# A minibinder against an acyl-CoA thioesterase

An arginine stands out in this site on an acyl-CoA thioesterase from unclassified Chloroflexota: it carries a positive charge on a strand otherwise rich in greasy side chains. Nearby lie a helix and several loops, and against them rests a 66-residue minibinder. All structures and binding outcomes described here are computed predictions, and none comes from an experiment.

Target sequence: MKLEALPRITASHLVKSIDLNHHGTLFAGRMAEWLVEAGFMTARQALNCTPDRLVCVRLHGMDFRKSVVGGETLVMEGRIAYVGRSSITVYVEAWPLRGENAVSTNGFVSFVHIMDERATPHGLEIEPPTEPEAKALWDLVVAERQRR

Starting binder: GLLYMDKEELETFLPAVQKFIGDKDLEKKLEEILEKYDDSKEAAEAVEKALDEFFDKREKKYDDDN

Modelled complex:
């Protein structure tokens, strides 16, 4: 199966006053929560599994350098970056809903498919991508896995 | 990385991540780090190291890519 045939998940969040730090910008913790939620939803959709079948095993590559202000609508898109035998990694991007479409934050969330507390093949087999953007994400995940 | 986060940001980040991890020993260790280090950079470095060690163990527990 080709990587691009897998579903992408889009979510939107209004940045409210309760979400803001002392500087009037979105807490990194709220952003991270939304990124992980998007990652989880994307992995579940791709595997078509129940929530008890996935365990988060890594958060990496998270970048919170750009600030987001109150009143913005933050759009997030999750896409599958890497598929192993029992593992799956989602790349999530987020940007404010306006004409510029500049990426505000991104990150990788890795999950393992389990049964009875054990890694279990999910059955999804994906060819390593050749399209440049997808290959770049796949190769980043492979490199990160090899460091450990 | 977390190195650019001050302690205020770290204090909101950890509960958010805990929702998906759900590990009480990690939670306690992270709280101890935030109590121990007054300097934000040192706190962020210690948190990042603790998270990396936790995830390394979890990845090994569930590793079957052999």
């Amino acid at each position: 199966m080709k990587l691009e045939a897998l579903p992408r998940i889009t979510a939107s969040h209004l940045v409210k006053s309760i979400d803001l730090n002392h500087h009037g910008t979105l807490f990194a913790g709220r952003m991270a929560e939304w990124l992980v939620e998007a990652g989880f939803m994307t992995a579940r959709q791709a595997l078509n599994c129940t929530p008890d079948r996935l365990v988060c095993v890594r958060l990496h590559g998270m970048d919170f350098r750009k600030s987001v202000v109150g009143g913005e609508t933050l759009v997030m898109e999750g896409r599958i970056a890497y598929v192993g035998r029992s593992s799956i990694t989602v790349y999530v991007e987020a940007w404010p809903l306006r004409g510029e479409n500049a990426v505000s934050t991104n990150g990788f969330v890795s999950f393992v498919h389990i049964m009875d507390e054990r890694a279990t093949p999910h059955g999804l087999e994906i060819e390593p991508p050749t399209e440049p953007e997808a290959k770049a994400l796949w190769d980043l995940v492979v490199a990160e896995r090899q460091r450990r | 990385g977390l190195l650019y986060m001050d302690k205020e940001e770290l204090e909101t980040f950890l509960p958010a991540v805990q929702k998906f991890i759900g590990d009480k020993d990690l939670e306690k260790k992270l709280e101890e780090i935030l109590e121990k280090y007054d300097d934000s950079k040192e706190a962020a470095e210690a948190v990042e190291k603790a998270l990396d060690e936790f995830f390394d163990k979890r990845e090994k527990k569930y590793d079957d890519d052999n």

That arginine is the target's R58, which initially forms salt bridges with D52, D56 and E59 on the binder's third helix. The binder happens to have an R58 of its own. Its first helix lies along the target helix running from A28 to E37, and loops at both ends of the binder extend the interface.

## R58E/E59I

R58E/E59I weakens predicted binding to the target. On the third helix, the binder's R58 gives up a hydrogen bond to the backbone of target C56, and E59 gives up its salt bridge with target R58. Both replacements still touch target V57, suggesting that packing alone does not make up for the polar contacts. The starting design is retained.

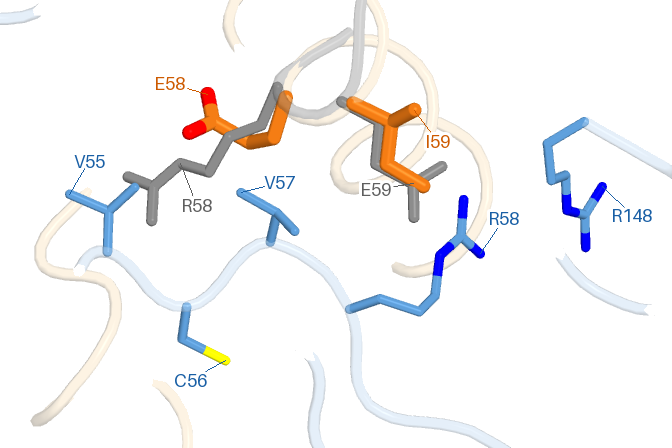
E59I and R58E beside target C56, V57 and R58, with old side chains in gray, new ones in orange and target residues in blue. Dashes in these pictures mark polar contacts in a single prediction; a bond that most other predictions lack is treated as absent in the text.

## Y4F/V17K/Y62L

The verdict on Y4F/V17K/Y62L is sharply reduced predicted binding. In the starting binder, Y4 hydrogen-bonds to the backbone of target F64, V17 touches target L59, and Y62 rests on target V55, V112 and I114 while bonding to E117. The mutant cannot be placed reliably on the target and is dropped. A charge beside a leucine, or the loss of the ring at 62, could be responsible.

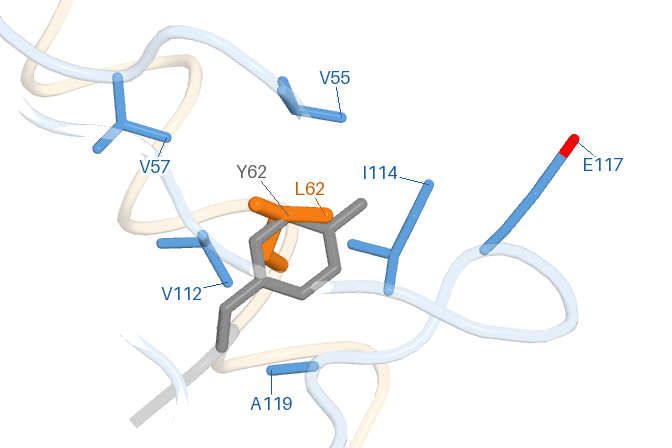
Y62L near target V55, V112, I114 and E117.

## F13M/F55R/Y62W

F13M/F55R/Y62W greatly lowers the expected affinity for the target. It replaces the binder's F13, which lies on target G29 and A32; F55, which covers target V57, R58 and L59; and Y62 further along the third helix. No dependable bound arrangement emerges, so disrupted aromatic packing is only a plausible explanation. The starting design stands.

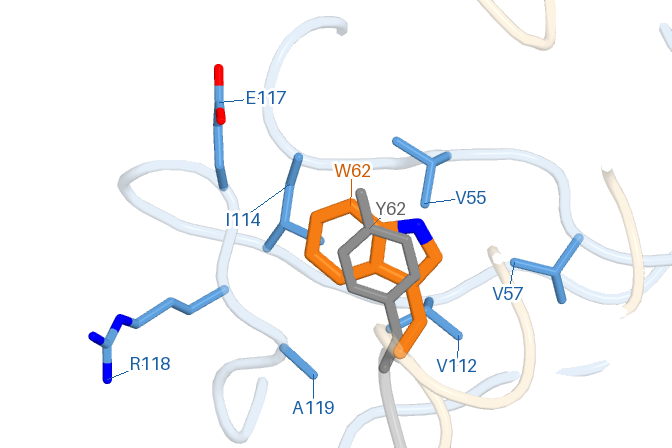
Y62W among target V55, V57, V112 and I114.

## T12S/L14V

T12S/L14V makes the binder hold the target better in the prediction. In the first helix, serine keeps threonine's contact with target F27 despite lacking a methyl group, while position 14 has no lasting target contact before or after. Binder E8 gains contact with target N21 and a hydrogen bond to the backbone of H22. The helix may settle more closely, though either mutation could be the cause. Both are carried forward.

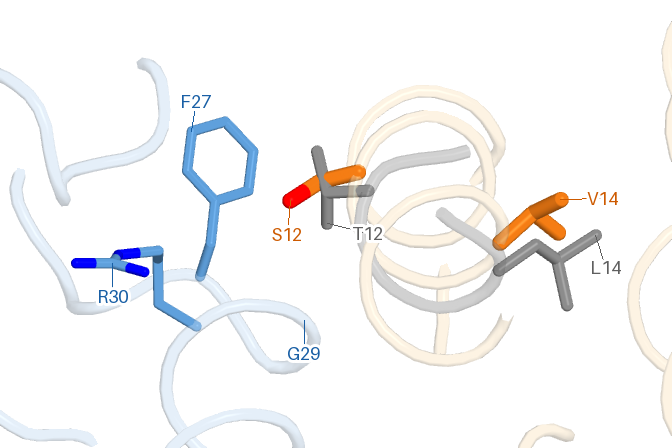
T12S and L14V with target F27, G29 and R30.

## F20E

F20E is worth a look, because it improves modelled binding. Like the phenylalanine, this first-helix glutamate lies against target E33, V36 and E37, but it brings a negative charge close to those acidic side chains. That would ordinarily be unfavorable, and the contacts do not explain the gain. F20E joins the best design so far.

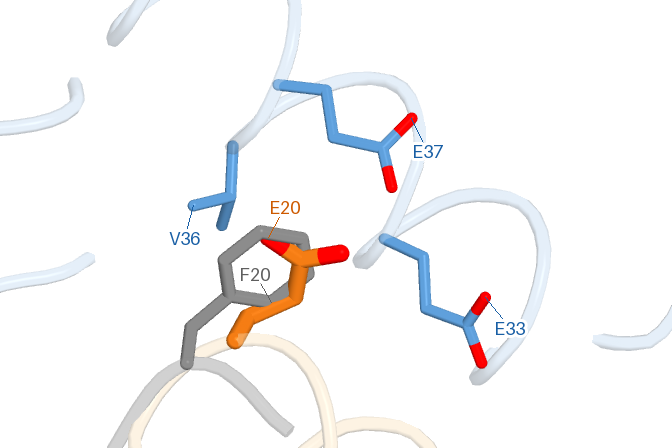
F20E facing target E33, V36 and E37.

## E8M/F55Y/D56W

E8M/F55Y/D56W severely weakens predicted binding. Methionine is a poor substitute for binder E8 in hydrogen bonding to target H22, tryptophan cannot reproduce D56's salt bridge with target R58, and tyrosine adds a hydroxyl to a ring lying on the target strand. Any of these might matter, but the mutant's position is too uncertain to reveal new contacts. It is set aside.

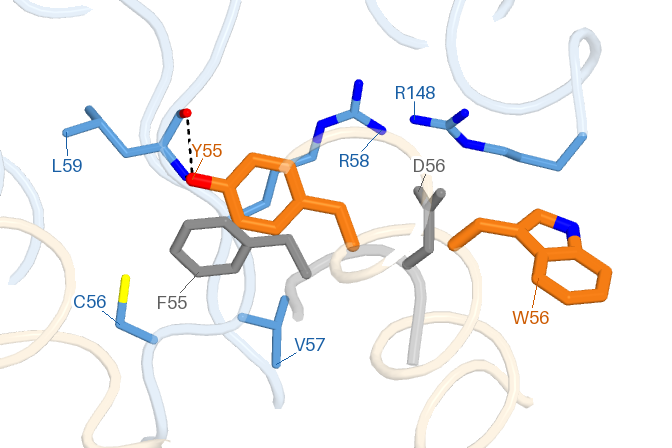
F55Y and D56W beside target V57, R58 and L59.

## S12I/D65S/N66E

For S12I/D65S/N66E, the computed verdict is much poorer binding. In the best design so far, D65 in the binder's tail hydrogen-bonds to the backbone of target R85, S86 and S87 and pairs with R145. Serine only grazes R85, although the new E66 bonds to that residue's backbone and takes over the salt bridge. Binder I12 also loses serine's hydrogen bond to the backbone of target G29. Moving the charge along the tail does not rescue this combination, which is discarded.

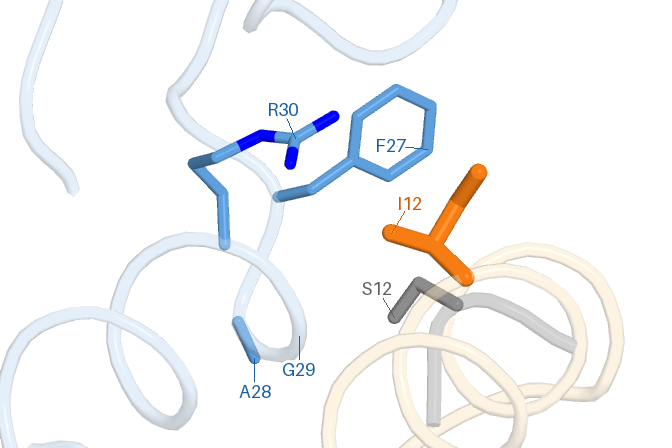
S12I against target F27, A28 and G29.

## Y4W/S12M/D65K

With Y4W/S12M/D65K, predicted affinity falls steeply. Binder position 4 trades contact with target R65 for A28 and F64, M12 lacks the hydrogen bond to target G29, and K65 finds no lasting partner. A site offering backbone amides and an arginine would be expected to suit aspartate better than lysine, though the mutations are not separated. None is kept.

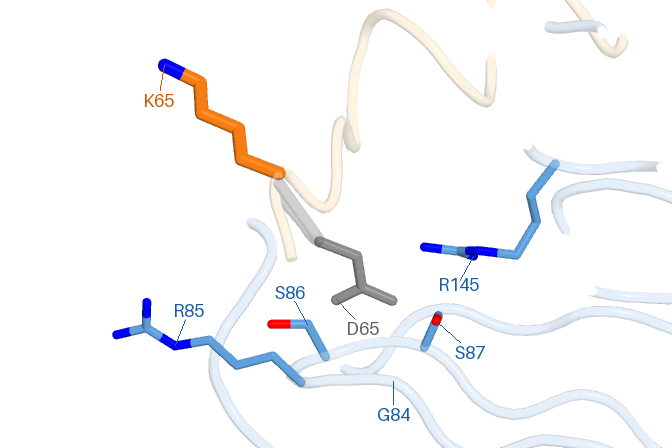
D65K near target R85, S86, S87 and R145.

## F55Y

F55Y makes the binder a much worse partner in the prediction. Phenylalanine spans target V57, R58 and L59, whereas tyrosine touches only R58. A salt bridge regained between binder D52 and target R58 does not compensate. Here the loss traces to a single added hydroxyl, which probably fits poorly or is costly to strip of water against this strand. Phenylalanine stays.

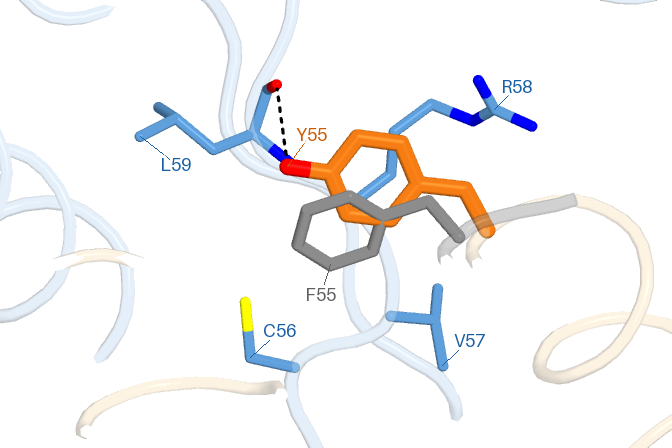
F55Y over target V57, R58 and L59.

## Y4D/S12F/R58L

Y4D/S12F/R58L deserves attention because it impairs computed binding. Binder D4 loses steady contact with the target. F12 reaches target R30 but forfeits the hydrogen bond to G29, and L58 keeps target V57 while losing V55 and the bond to C56. Hydrophobic contact seems a poor exchange for these bonds to the target backbone, and the best design so far is unchanged.

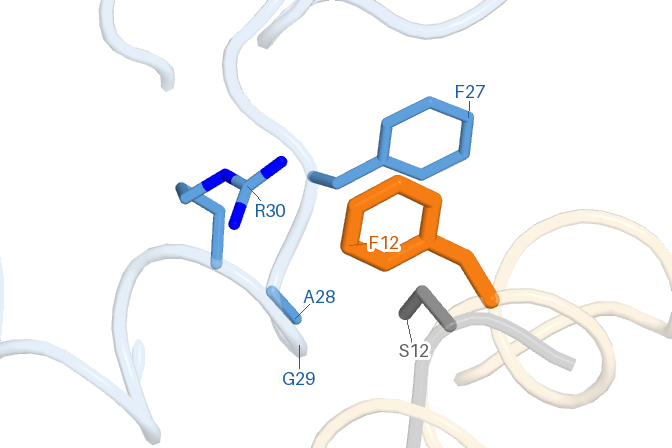
S12F beside target F27, G29 and R30.

## M5Y/F55Q/R58W

M5Y/F55Q/R58W is predicted to weaken binding greatly. Binder Y5 retains target A28 and F64 and adds K66, while W58 preserves the arginine's contacts. Q55 hydrogen-bonds to the backbone of target L59 but no longer packs against that residue or V57. Given the result for F55Y, position 55 is a reasonable suspect, although this mutant does not isolate it. The mutations are left behind.

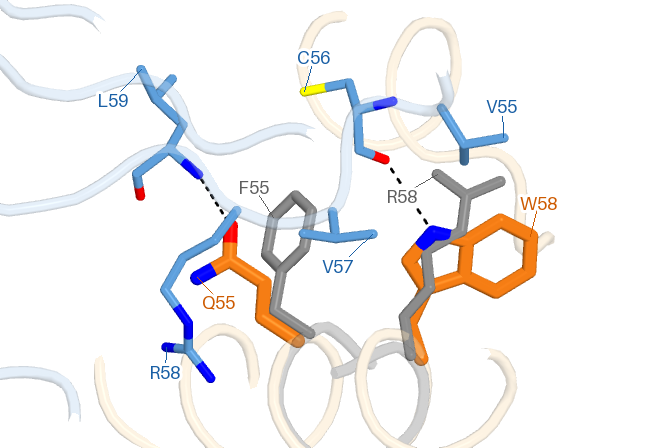
F55Q and R58W along the target strand from V55 to L59.

## A16V/V47M/D64V

The verdict on A16V/V47M/D64V is improved predicted binding. V16 offers more hydrophobic surface to target G29 and E33, which alanine already touches. In the binder's tail, position 64 moves from target A119 to V112, a natural partner for valine, and neighboring D65 and N66 gain hydrogen bonds to target S86 and R85, respectively. M47, in the third helix, has no steady target contact. Better packing or a better seated tail may explain the gain, and all three mutations are adopted.

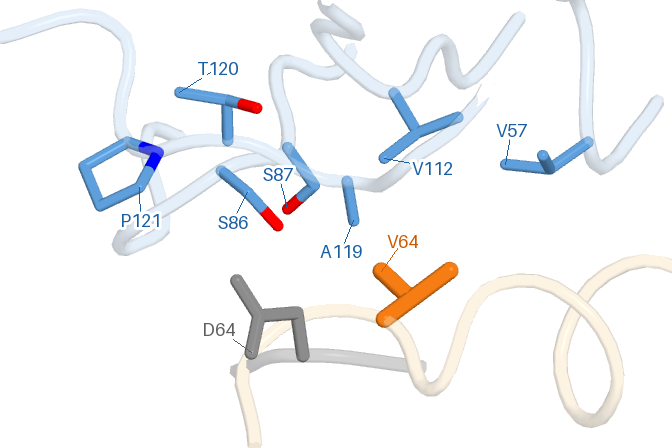
D64V near target S86, V112 and A119.

## F13T

F13T lowers the modelled affinity for the target. The binder's phenylalanine covers target A28, G29 and A32 and reaches F64, while threonine merely brushes G29. These small helix residues presumably leave room that a large ring can fill and a short, branched side chain cannot. F13 is retained.

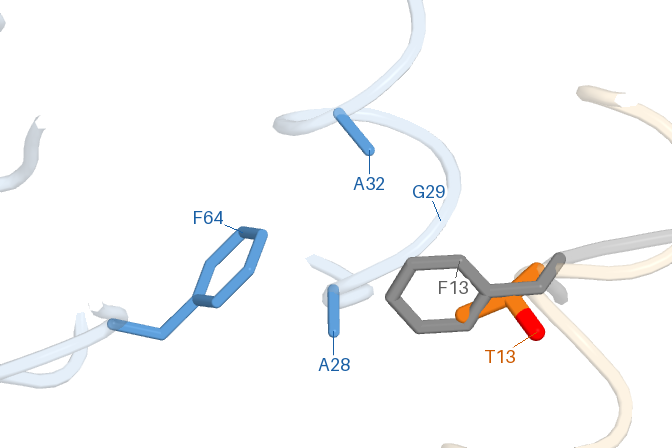
F13T with target A28, G29, A32 and F64.

## G1F/E20K/D65Q

G1F/E20K/D65Q is expected to make the design bind far less well. At the binder's N terminus, a backbone hydrogen bond with target M62 gives way to packing against M62 and F64. K20 gains a salt bridge with target E37, but Q65 loses the hydrogen-bond network at target R85 to S87 and scarcely reaches R145. Release of the tail is a plausible cause, and the mutant is not kept.

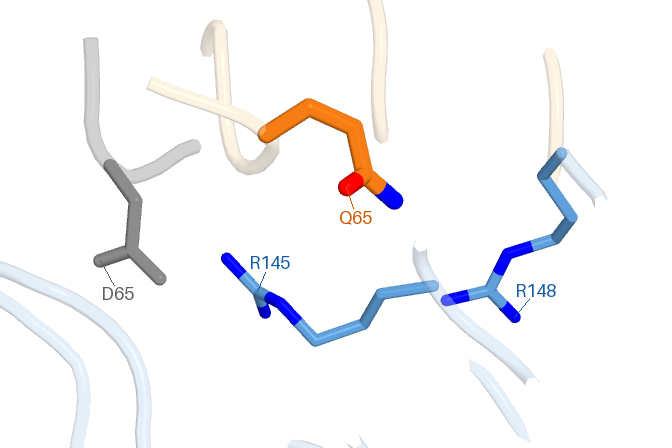
D65Q near target R145 and R148, with the old binder laid onto the new pose.

## M5F/E20K/F54G

M5F/E20K/F54G merits a look because it improves predicted binding. Binder F5 keeps methionine's contacts with target A28 and F64, and K20 replaces a close approach of like charges with a salt bridge to target E37. Position 54 has no lasting target contact in either form, although nearby binder F55 and R58 both lose touch with target V57.

The new ion pair is an appealing explanation, but E20K also appears in the preceding mutant and is never tested alone. All three mutations enter the best design so far.

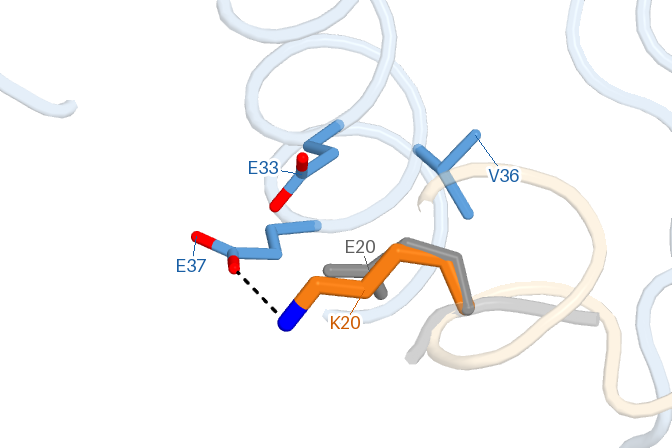
E20K facing target E33, V36 and E37.

## E8R/F55L

E8R/F55L weakens computed binding to the target. Binder R8 still hydrogen-bonds to target H22, but loses the bond to its backbone and the contacts with N21 and F27. L55 touches target R58 and no longer reaches L59. Thinner contact at either patch could account for the decline, and neither mutation is retained.

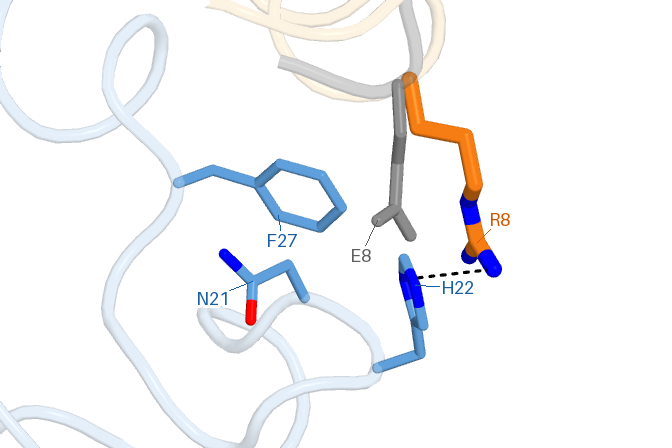
E8R beside target N21, H22 and F27.

## F13Y/N66K

The predicted verdict on F13Y/N66K is essentially unchanged binding. Binder Y13 keeps target A28 and A32, exchanging G29, M62 and F64 for L59. At the C terminus, K66 loses a backbone hydrogen bond to target R85. Another aromatic ring appears tolerable at 13, though the two mutations could offset each other. The best design so far stays in place.

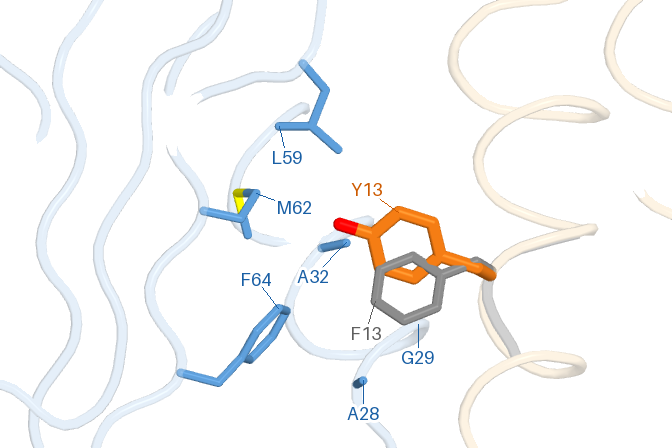
F13Y among target A28, A32, L59 and F64.

## The resulting design

The overall best design carries M5F/T12S/L14V/A16V/F20K/V47M/F54G/D64V. It is predicted to bind far better than the starting design, and its interface is modelled with confidence.

Final binder: GLLYFDKEELESFVPVVQKKIGDKDLEKKLEEILEKYDDSKEAAEAMEKALDEGFDKREKKYDVDN

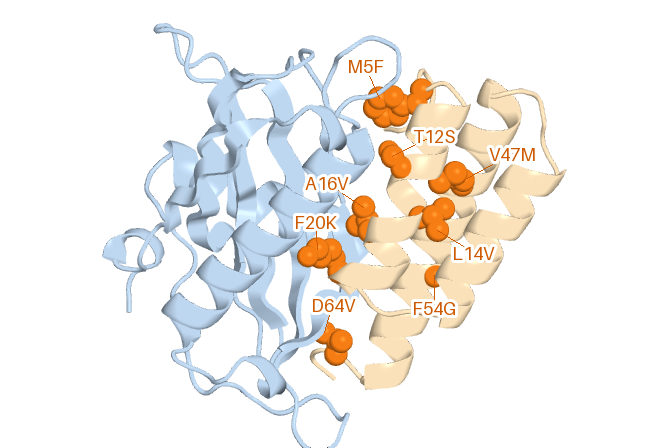
The whole final complex, with the target in pale blue, the binder in pale orange and side chains that differ from the start as orange spheres.

## What this target wants from a binder

The predictions favor aromatic rings at binder positions 13 and 55, where single mutations give the clearest evidence. Position 13 needs bulk over the small residues of the target helix: threonine falls short, while tyrosine appears acceptable. Position 55, against target R58 and L59, favors phenylalanine even over tyrosine.

Evidence elsewhere comes mostly from combined mutations. The favored design surrounds target R58 with binder D52, D56 and E59, bonds its own R58 to the backbone of target C56, and lays Y62 on target V55, V112 and I114. It places E8 at target H22, a small serine at 12 beside target G29, and D65 against target R85 to S87 and R145. Hydrophobic side chains suit binder positions 5, 16 and 64. Lysine at 20 pairs with target E37, but glutamate also improves on phenylalanine there, so charge matching alone does not describe that position.

The predictions argue against replacing binder F55 or putting a small polar residue at 13 and, less directly, against enlarging position 12, replacing Y62 or removing the aspartate at 65.